The target is a bacterial restriction system protein, the Mrr-like N-terminal domain-containing protein.

Target sequence: MTIPDYQTLMLPVLAIAAEGETRVPLVADKIANMVGLTEEEREQMLPSGKQRLLHNRIHWAKFYMTKAGLIKSPKRGLFIATDAGRTLLAKQPTSIDVELLKSYPTFVEFYGAASSGALSIETP

Starting nanobody, numbered sequentially along its chain: QLQLVESGGGLVQAGGSMRLSCAASRNTFLYRGGWHRQAPGKQRELVAKIAASITVYADSVKGRFTISRDNTKNTVYLQMNSLKVEDTAVYYCAAHDFFKKQDYWGQGTQVTVSS

Here is the predicted structure of the unmutated complex.
């Protein structure tokens, strides 16, 4: 099994956050079990060696959905789905990806600036 | 391999209640998990489905059937109340495994409602 990319992870991350407040390490454990990742795959690191690949990709999924207003952080290290996030889930989409996020004005403004290089971000 | 195992079927009198269970053999992201049924000579039809706490019901069962999920047991339930003879069918658990992009079906459990 390979670790899913951050766009693939958006829907499961949002679904978990819709069940209650959560945090990236807990989400990573749940997703690793859902995918059936081996212990070696769970511990796979970014090339920098500073962060696990799965955690990094969940962070990017959470971050993009936060910019779209689908997730919020009530306090440091915790996040939960917003009403907008729950409304999206009610439509039972087959996936969430950047193209879907472009239907949210706050995301379009963020993503346009990021794509032009006004914000130095590295996408997975 | 992922397996969906139904239980709880059998014979019940009209007006009675019955609860079906569907347990997944491993933890995975099962999206749009639900129940379908097939009466003799008819096509399989959706009864109820659940995705991230959102439920959808066939018109013929609204107000009588309730789908729910127990996240700790990887199990989806169908509570069937006020059963009618027309509810007699083989009931199938189904789910879409999101990461594998595959649909899975149980073997089916017979529900027979007698008058």
């Amino acid at each position: 099994m390979t670790i899913p990319d951050y766009q693939t992870l958006m829907l499961p991350v949002l679904a978990i956050a819709a069940e209650g407040e959560t945090r990236v390490p807990l989400v990573a454990d749940k997703i690793a079990n859902m995918v059936g990742l081996t212990e070696e795959e769970r511990e796979q690191m970014l090339p920098s060696g500073k962060q696990r690949l799965l955690h990094n990709r969940i962070h990017w999924a959470k971050f993009y959905m936060t910019k779209a207003g689908l997730i919020k952080s009530p306090k440091r290290g915790l996040f939960i789905a917003t009403d907008a996030g729950r409304t999206l889930l009610a439509k039972q989409p087959t996936s969430i990806d950047v193209e879907l996020l472009k239907s949210y004005p706050t995301f379009v403004e963020f993503y346009g600036a990021a794509s032009s290089g006004a914000l130095s971000i590295e996408t997975p | 391999q992922l397996q969906l195992v139904e239980s709880g079927g059998g014979l019940v009198q009209a007006g009675g209640s019955m609860r079906l269970s569907c347990a997944a053999s491993r933890n995975t992201f099962l999206y749009r998990g639900g129940w379908h049924r097939q009466a003799p000579g008819k096509q399989r039809e959706l009864v109820a489905k659940i995705a991230a706490s959102i439920t959808v019901y066939a018109d013929s069962v609204k107000g009588r059937f309730t789908i729910s999920r127990d996240n700790t047991k990887n199990t989806v339930y169908l509570q069937m109340n006020s059963l009618k003879v027309e509810d007699t069918a083989v009931y199938y658990c189904a789910a879409h495994d999101f990461f594998k992009k595959q649909d899975y079906w149980g073997q089916g459990t017979q529900v027979t409602v007698s008058s």

All structures and binding effects here are computed, and only experiments could confirm them.

What does Tyr31Ile/Lys100Trp, in CDR1 and CDR3, do to the starting nanobody?

Result: The mutant is predicted to bind far worse than the starting design, which remains the reference. Binder Tyr31 lies against target Leu11, Gln92 and Pro93 and hydrogen-bonds to the Pro93 backbone, while binder Lys100 touches target Met1. An isoleucine side chain cannot make that bond, but the mutant has no reliable pose, so neither substitution can be singled out.

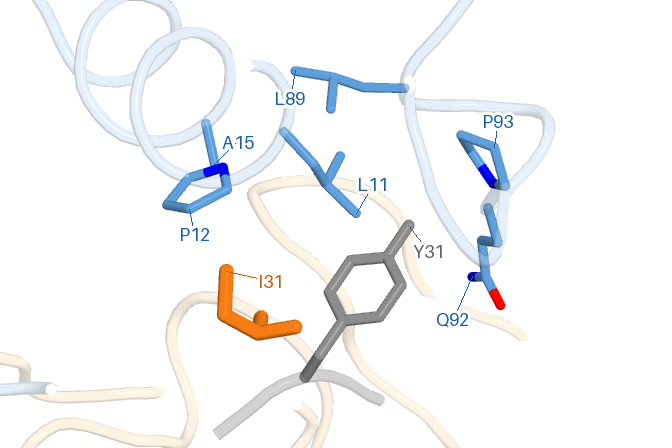
Tyr31Ile overlaid on the earlier pose, with the old side chain gray, the new one orange and target residues, including Leu11, Gln92 and Pro93, blue. In every panel, a dashed line is a polar contact in that particular model; the text goes by what most predictions agree on, which may be fewer bonds.

How does Arg32Ser/Ala52Phe, in CDR1 and CDR2, fare?

Result: Predicted binding is far worse. Binder Arg32 only grazes target Gln92, Pro93 and Thr94, and binder Ala52 rests on target Leu89. Serine may lack the reach, or phenylalanine may crowd the site, but no dependable complex emerges to test either idea.

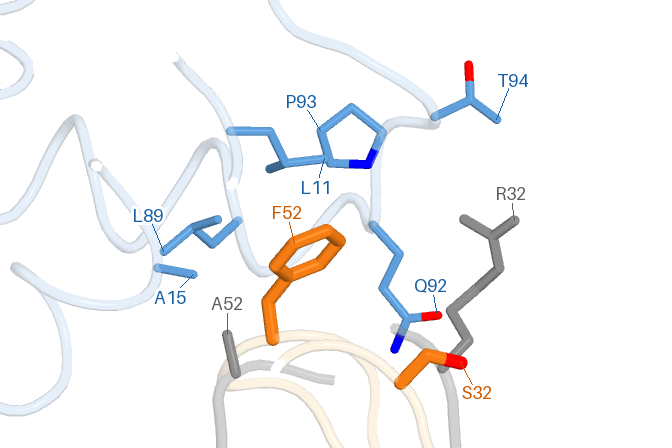
Arg32Ser/Ala52Phe overlaid on the earlier pose, near target Leu89, Gln92, Pro93 and Thr94.

What happens with Ala51Leu/Phe98Leu, in CDR2 and CDR3?

Result: This mutant is predicted to bind better and becomes the reference. Binder position 51 trades target Gln92 for Ala15, a nonpolar helix residue suited to leucine. Binder Leu98 keeps target Leu11 but gives up Thr8 and Pro12.

CDR1 also finds new partners. Binder Phe29 reaches target Glu19, and binder Arg32 hydrogen-bonds to target Gln92. Binder Tyr31 gains target Met34 while losing Leu11, Gln92 and its bond to the Pro93 backbone. The benefit may come from this wider rearrangement.

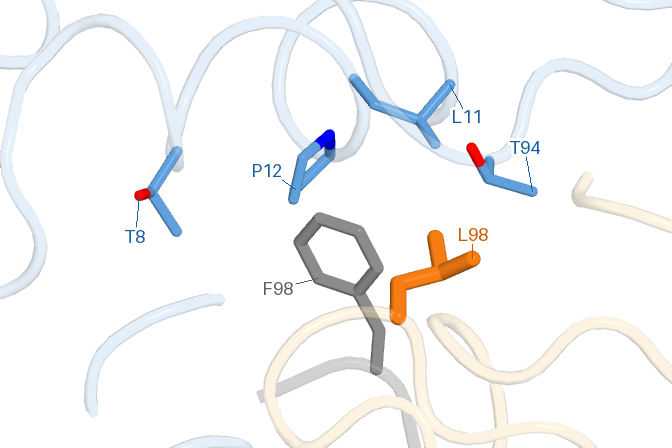
Phe98Leu beside target Thr8, Leu11, Pro12 and Thr94.

What follows when Asn27Leu/Ser53Ala replaces polar side chains in CDR1 and CDR2?

Result: The mutant is predicted to bind far worse. Binder Asn27 touches target Met34, whereas leucine finds no lasting partner. Binder position 53 stays at the fringe near target Glu19, and binder Lys101 loses its hydrogen bond to the target Thr94 backbone. Losses at separate sites suggest that the nanobody sits differently.

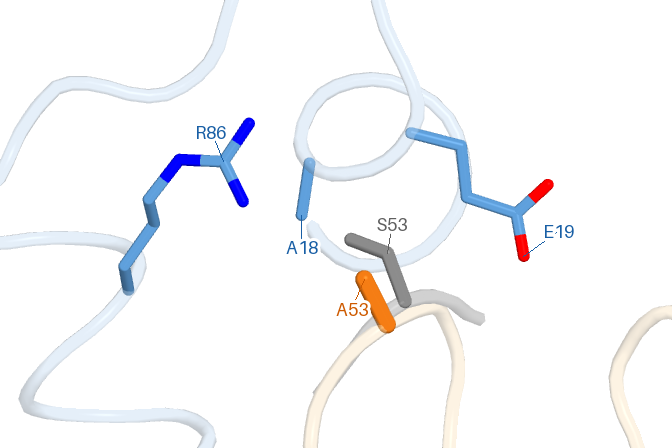
Ser53Ala near target Ala18, Glu19 and Arg86.

How does the chemically conservative Arg26Lys/Ile54Leu, in CDR1 and CDR2, compare?

Result: It is predicted to bind worse. Neither residue at binder position 26 engages the target steadily. Binder Ile54 covers target Arg86, Leu89 and Ala90, but leucine keeps only Leu89 and adds a backbone hydrogen bond to target Gln92. Binder Arg32 also stops packing against that glutamine. Isoleucine's branching may fit this helix better, although its effect is not isolated.

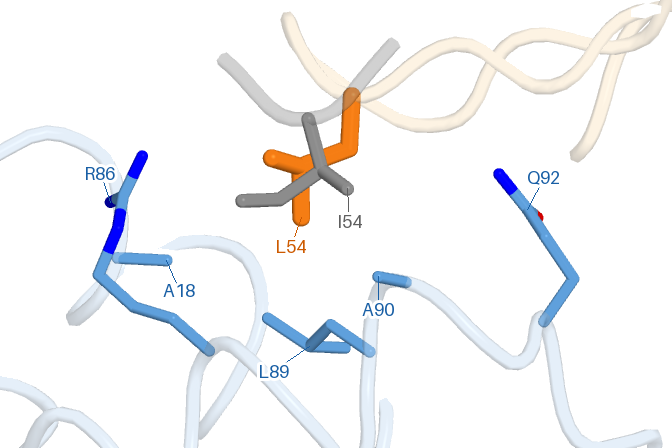
Ile54Leu beside target Arg86, Leu89, Ala90 and Gln92.

What if that CDR2 substitution comes with one in CDR3, as Ile54Leu/Leu98Lys?

Result: Binding is predicted to be far worse, and the mutant cannot be placed with confidence. Besides altering binder Ile54, it replaces the leucine that meets target Leu11 with lysine. Burying a charge against that nonpolar side chain is a plausible extra cost.

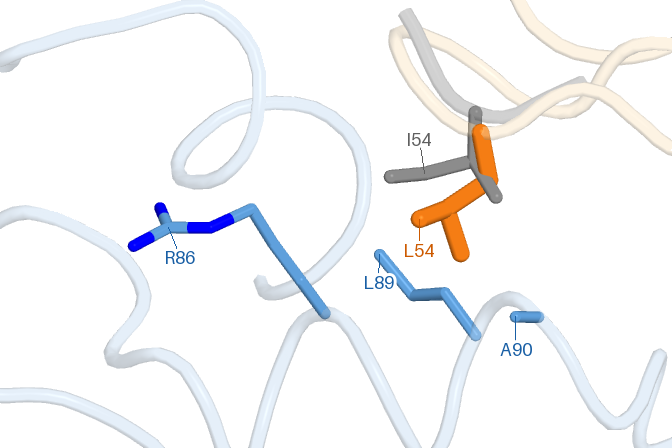
Ile54Leu overlaid on the earlier pose, beside target Arg86, Leu89 and Ala90.

What does Asn27Trp alone do in CDR1?

Result: The mutant is predicted to bind far worse. The small, polar binder Asn27 sits against target Met34, and tryptophan yields no trustworthy pose. Aromatic rings often pair well with methionine, but this one may be too large for the position.

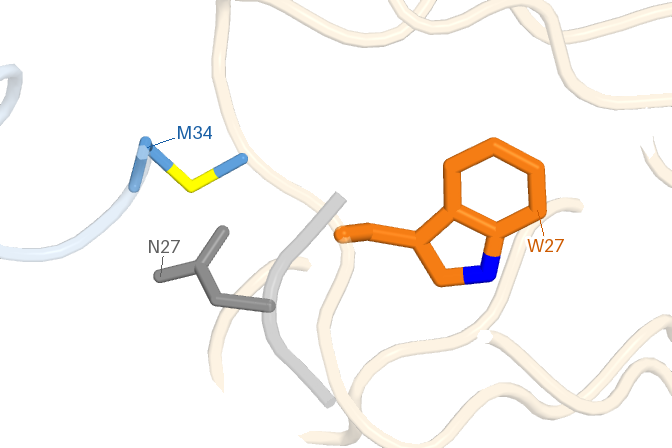
Asn27Trp overlaid on the earlier pose, next to target Met34.

How does Leu30Tyr/Phe99Ile, adding a ring in CDR1 and removing one in CDR3, turn out?

Result: Predicted binding is about the same, and the reference is kept. Binder Tyr30 retains target Met34 but loses Ile16, while binder Ile99 retains target Pro4, Pro12 and Val35 but loses Ile31. Binder Asn27 also leaves target Met34. The contacts do not show why these losses cost so little.

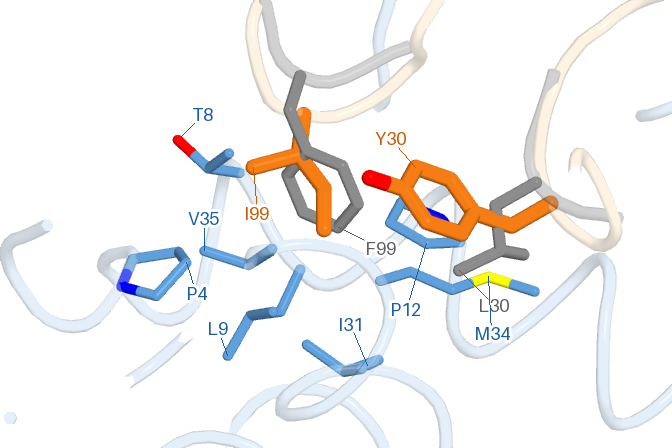
Leu30Tyr/Phe99Ile among target Pro4, Pro12, Ile31, Met34 and Val35.

What is the effect of Arg26Gly, at the start of CDR1?

Result: This mutant is predicted to bind far worse, although neither residue holds the target steadily. Binder Asn27 loses target Met34, binder Phe29 loses target Glu19, and binder Lys101 loses its bond to the target Thr94 backbone. Glycine's flexibility may unsettle the loop that positions other residues.

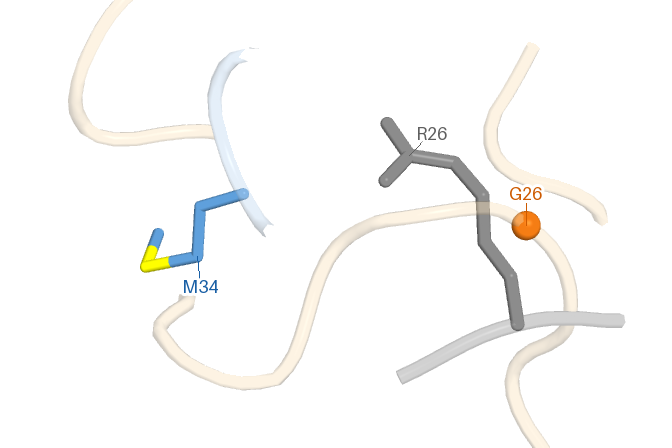
Arg26Gly shown with target Met34.

Where does Arg32Leu/Lys101Ser, removing positive charges from CDR1 and CDR3, lead?

Result: The prediction is for far worse binding. In the reference, binder Arg32 hydrogen-bonds to target Gln92 and the Pro93 backbone, and binder Lys101 bonds to the target Thr94 backbone. Leucine has no side-chain donor and serine is much shorter than lysine, so the hold on this target loop is probably lost. The mutant's pose is too uncertain to confirm this.

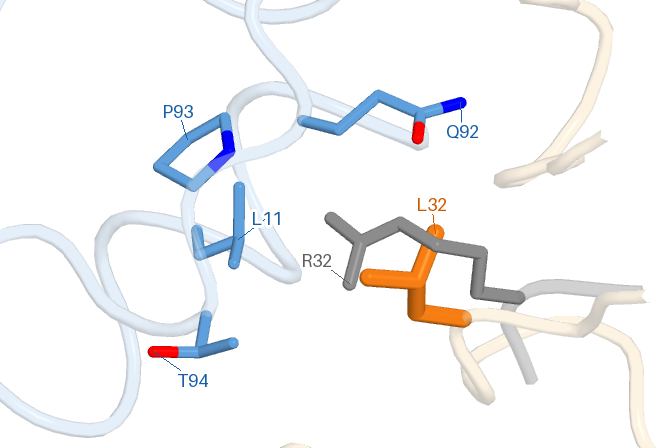
Arg32Leu near target Leu11, Gln92, Pro93 and Thr94.

What happens when Phe29Glu swaps a CDR1 ring for an acid?

Result: The mutant is predicted to bind better and is carried forward as the reference. Binder Phe29 lies against target Ile16 and Glu19, whereas the glutamate forms a salt bridge with target Lys30. Pairing opposite charges appears to be worth more here than the ring's packing.

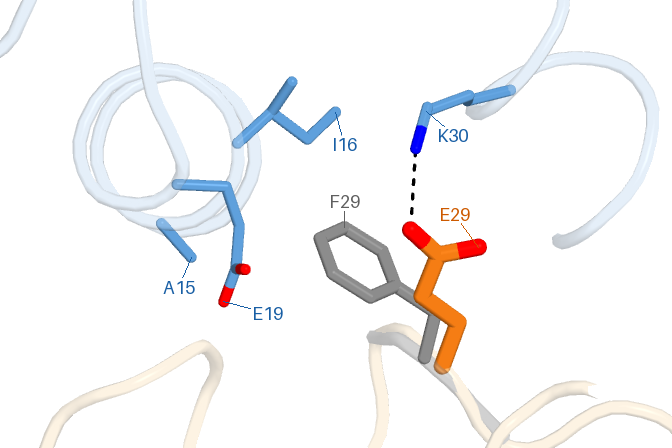
Phe29Glu near target Ala15, Ile16, Glu19 and Lys30.

How does Leu30Ile/Lys101Ile, in CDR1 and CDR3, perform?

Result: Far worse binding is predicted. Binder Leu30 reaches target Ile16 and Met34, but isoleucine, which branches closer to the backbone, makes no stable contact. Binder Ile101 still touches target Thr94 but lacks lysine's hydrogen bond to its backbone. Either loss could contribute.

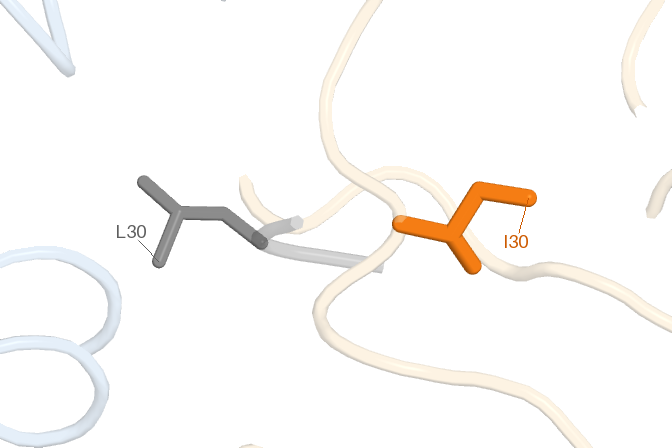
Leu30Ile with the old binder overlaid on the new pose and no target residue near enough to draw.

What comes of Asn27Thr/Ile54Arg, in CDR1 and CDR2?

Result: It is predicted to bind far worse. Binder Thr27 keeps target Met34. Binder Arg54 keeps target Arg86 and Leu89, loses Ala90 and adds a backbone hydrogen bond to Gln92, but its positive charge lies close to that of Arg86. Repulsion may help explain why binder Leu51 leaves target Ala15 and binder Lys101 loses its bond to target Thr94.

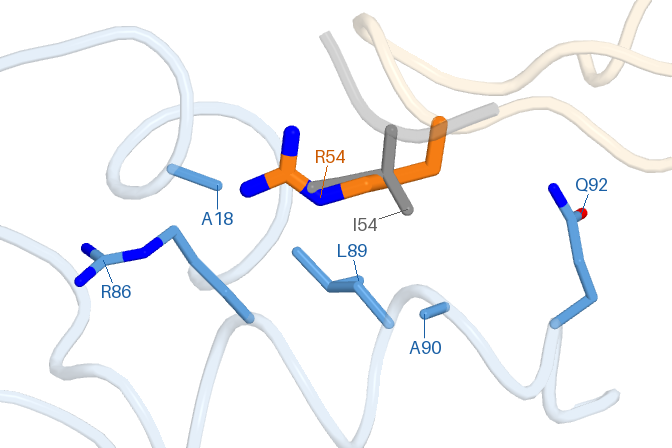
Ile54Arg beside target Arg86, Leu89, Ala90 and Gln92.

What does Tyr31Phe/Phe99Ile, in CDR1 and CDR3, do?

Result: This mutant is predicted to bind better, and both substitutions pass into the reference. Binder Phe31 stays against target Met34, a nonpolar partner that probably has little use for tyrosine's hydroxyl. Binder Ile99 again keeps target Pro4, Pro12 and Val35 while losing Ile31. No new contact explains the gain. Phe99Ile makes little net difference when paired with Leu30Tyr, but it is never tested alone, so the credit here cannot be divided.

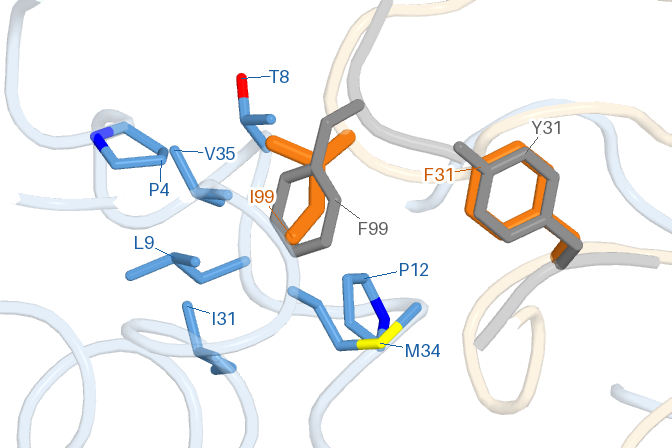
Tyr31Phe/Phe99Ile among target Pro4, Pro12, Ile31, Met34 and Val35.

How does Arg32Leu fare on its own?

Result: Binding is predicted to be far worse. Binder Arg32 lies along target Gln92 and hydrogen-bonds both to it and to the Pro93 backbone, while leucine keeps no lasting contact. Binder Lys49 picks up a hydrogen bond to target Gln92, which apparently does not compensate. With only one substitution, the loss can be assigned to this CDR1 position.

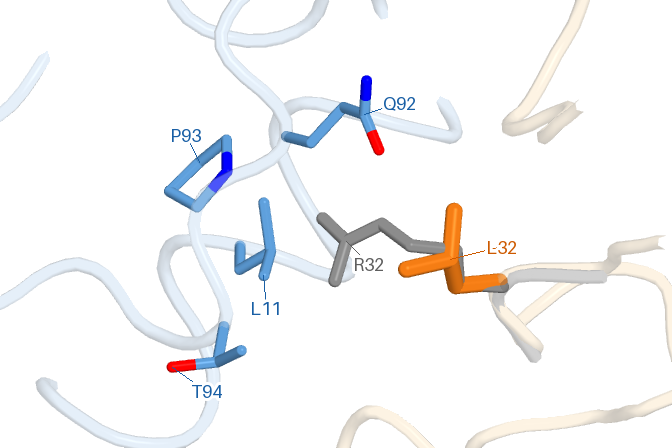
Arg32Leu beside target Leu11, Gln92, Pro93 and Thr94.

What about Arg32His at the same position?

Result: The mutant is predicted to bind worse, a smaller drop than with leucine. Binder His32 keeps the packing against target Gln92 and the bond to the Pro93 backbone, but lacks the hydrogen bond to Gln92. Elsewhere, binder Lys100 gains target Met1. The order of arginine, then histidine, then leucine suggests that this position rewards a side chain able to bond to both loop residues.

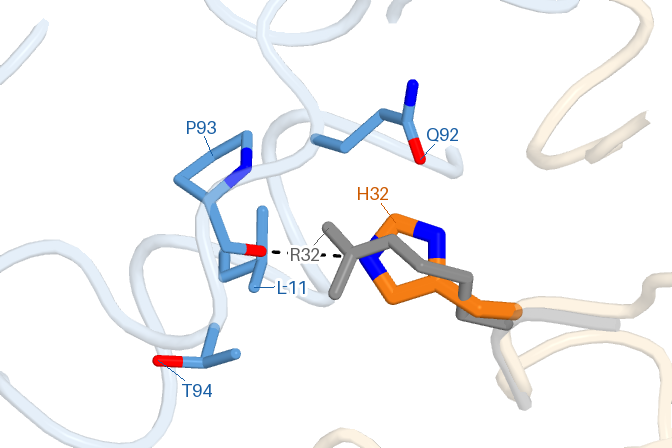
Arg32His beside target Leu11, Gln92, Pro93 and Thr94.

What is the effect of Thr55Ala/Leu98Ile, in CDR2 and CDR3?

Result: Better binding is predicted, and this mutant becomes the reference. Binder position 55 has no steady partner before or after, and binder Ile98 meets target Leu11 and Pro12 just as leucine does in the previous reference. The gains appear at other residues. Binder Leu51 now reaches target Leu11, and binder Lys100 rests on target Val35 and hydrogen-bonds to its backbone. One or both substitutions may let these loops settle more closely onto the target.

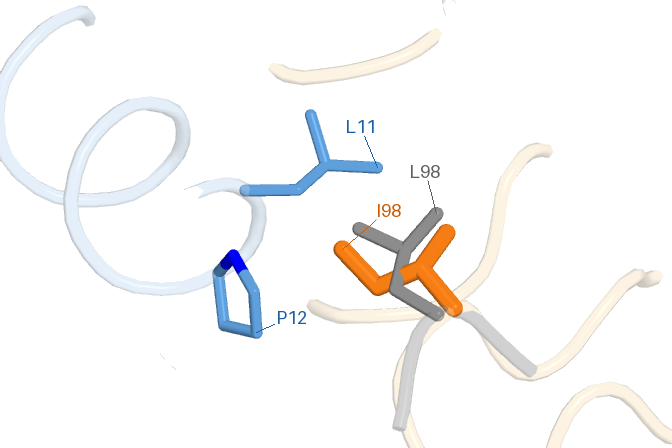
Leu98Ile against target Leu11 and Pro12.

How does Ile98Leu/Lys100Pro, both in CDR3, compare?

Result: It is predicted to bind far worse. Binder Leu98 keeps target Leu11 and Pro12, but binder Pro100 only brushes target Met34 and Val35, and the bond to the Val35 backbone is gone. Binder Asn27 and Phe31 both leave target Met34, and binder Leu51 leaves target Leu11. Proline cannot donate a hydrogen bond and restricts the backbone, which may distort the loop, though the return to leucine could also contribute.

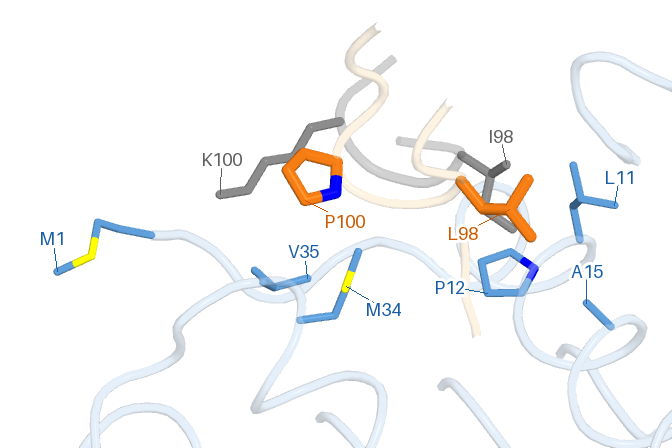
Ile98Leu/Lys100Pro near target Leu11, Pro12, Met34 and Val35.

The best design overall carries Phe29Glu/Tyr31Phe/Ala51Leu/Thr55Ala/Phe98Ile/Phe99Ile. It is predicted to bind far better than the starting nanobody, and its interface is modelled with confidence.

Final sequence: QLQLVESGGGLVQAGGSMRLSCAASRNTELFRGGWHRQAPGKQRELVAKILASIAVYADSVKGRFTISRDNTKNTVYLQMNSLKVEDTAVYYCAAHDIIKKQDYWGQGTQVTVSS

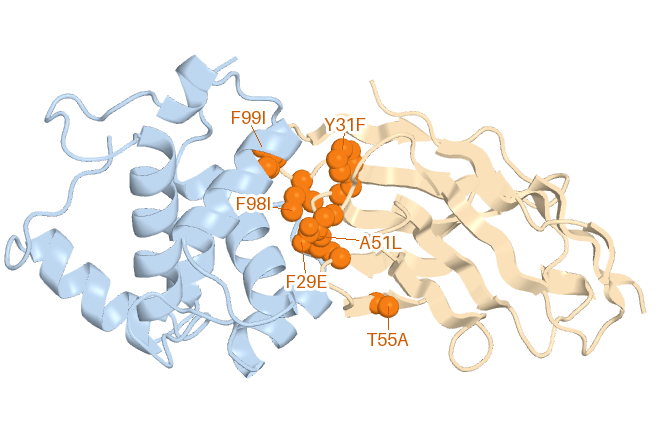
The whole final complex, with the target pale blue, the binder pale orange and the side chains that differ from the start as orange spheres.

The predictions favor a binder that covers the target's nonpolar helix surfaces mainly with medium-sized aliphatic side chains. Binder Leu30 meets target Pro12, Ile16, Ile31 and Met34, and binder Asn27 and Phe31 also rest on that methionine. Binder Leu51 and Ile98 share target Leu11, binder Ile99 covers target Pro4, Pro12 and Val35, and binder Ile54 fits target Arg86, Leu89 and Ala90. Shape seems to matter, since the favored designs have leucine at binder position 30 but isoleucine at 54 and 98, although those comparisons all involve a second substitution.

Around this nonpolar patch, the predictions favor matched polar partners. An acid at binder position 29 pairs with target Lys30, and binder Ser53 hydrogen-bonds to target Glu19. Long hydrogen-bond donors reach the target backbone, with binder Arg32 at Pro93, binder Lys100 at Val35 and binder Lys101 at Thr94. Of these donors, Arg32 has the most direct support.

The predictions disfavor glycine at binder position 26, tryptophan at 27, and leucine or histidine at 32. Less directly, the paired substitutions argue against a positive charge at binder position 54, near target Arg86, or at 98, near target Leu11, and against proline at 100.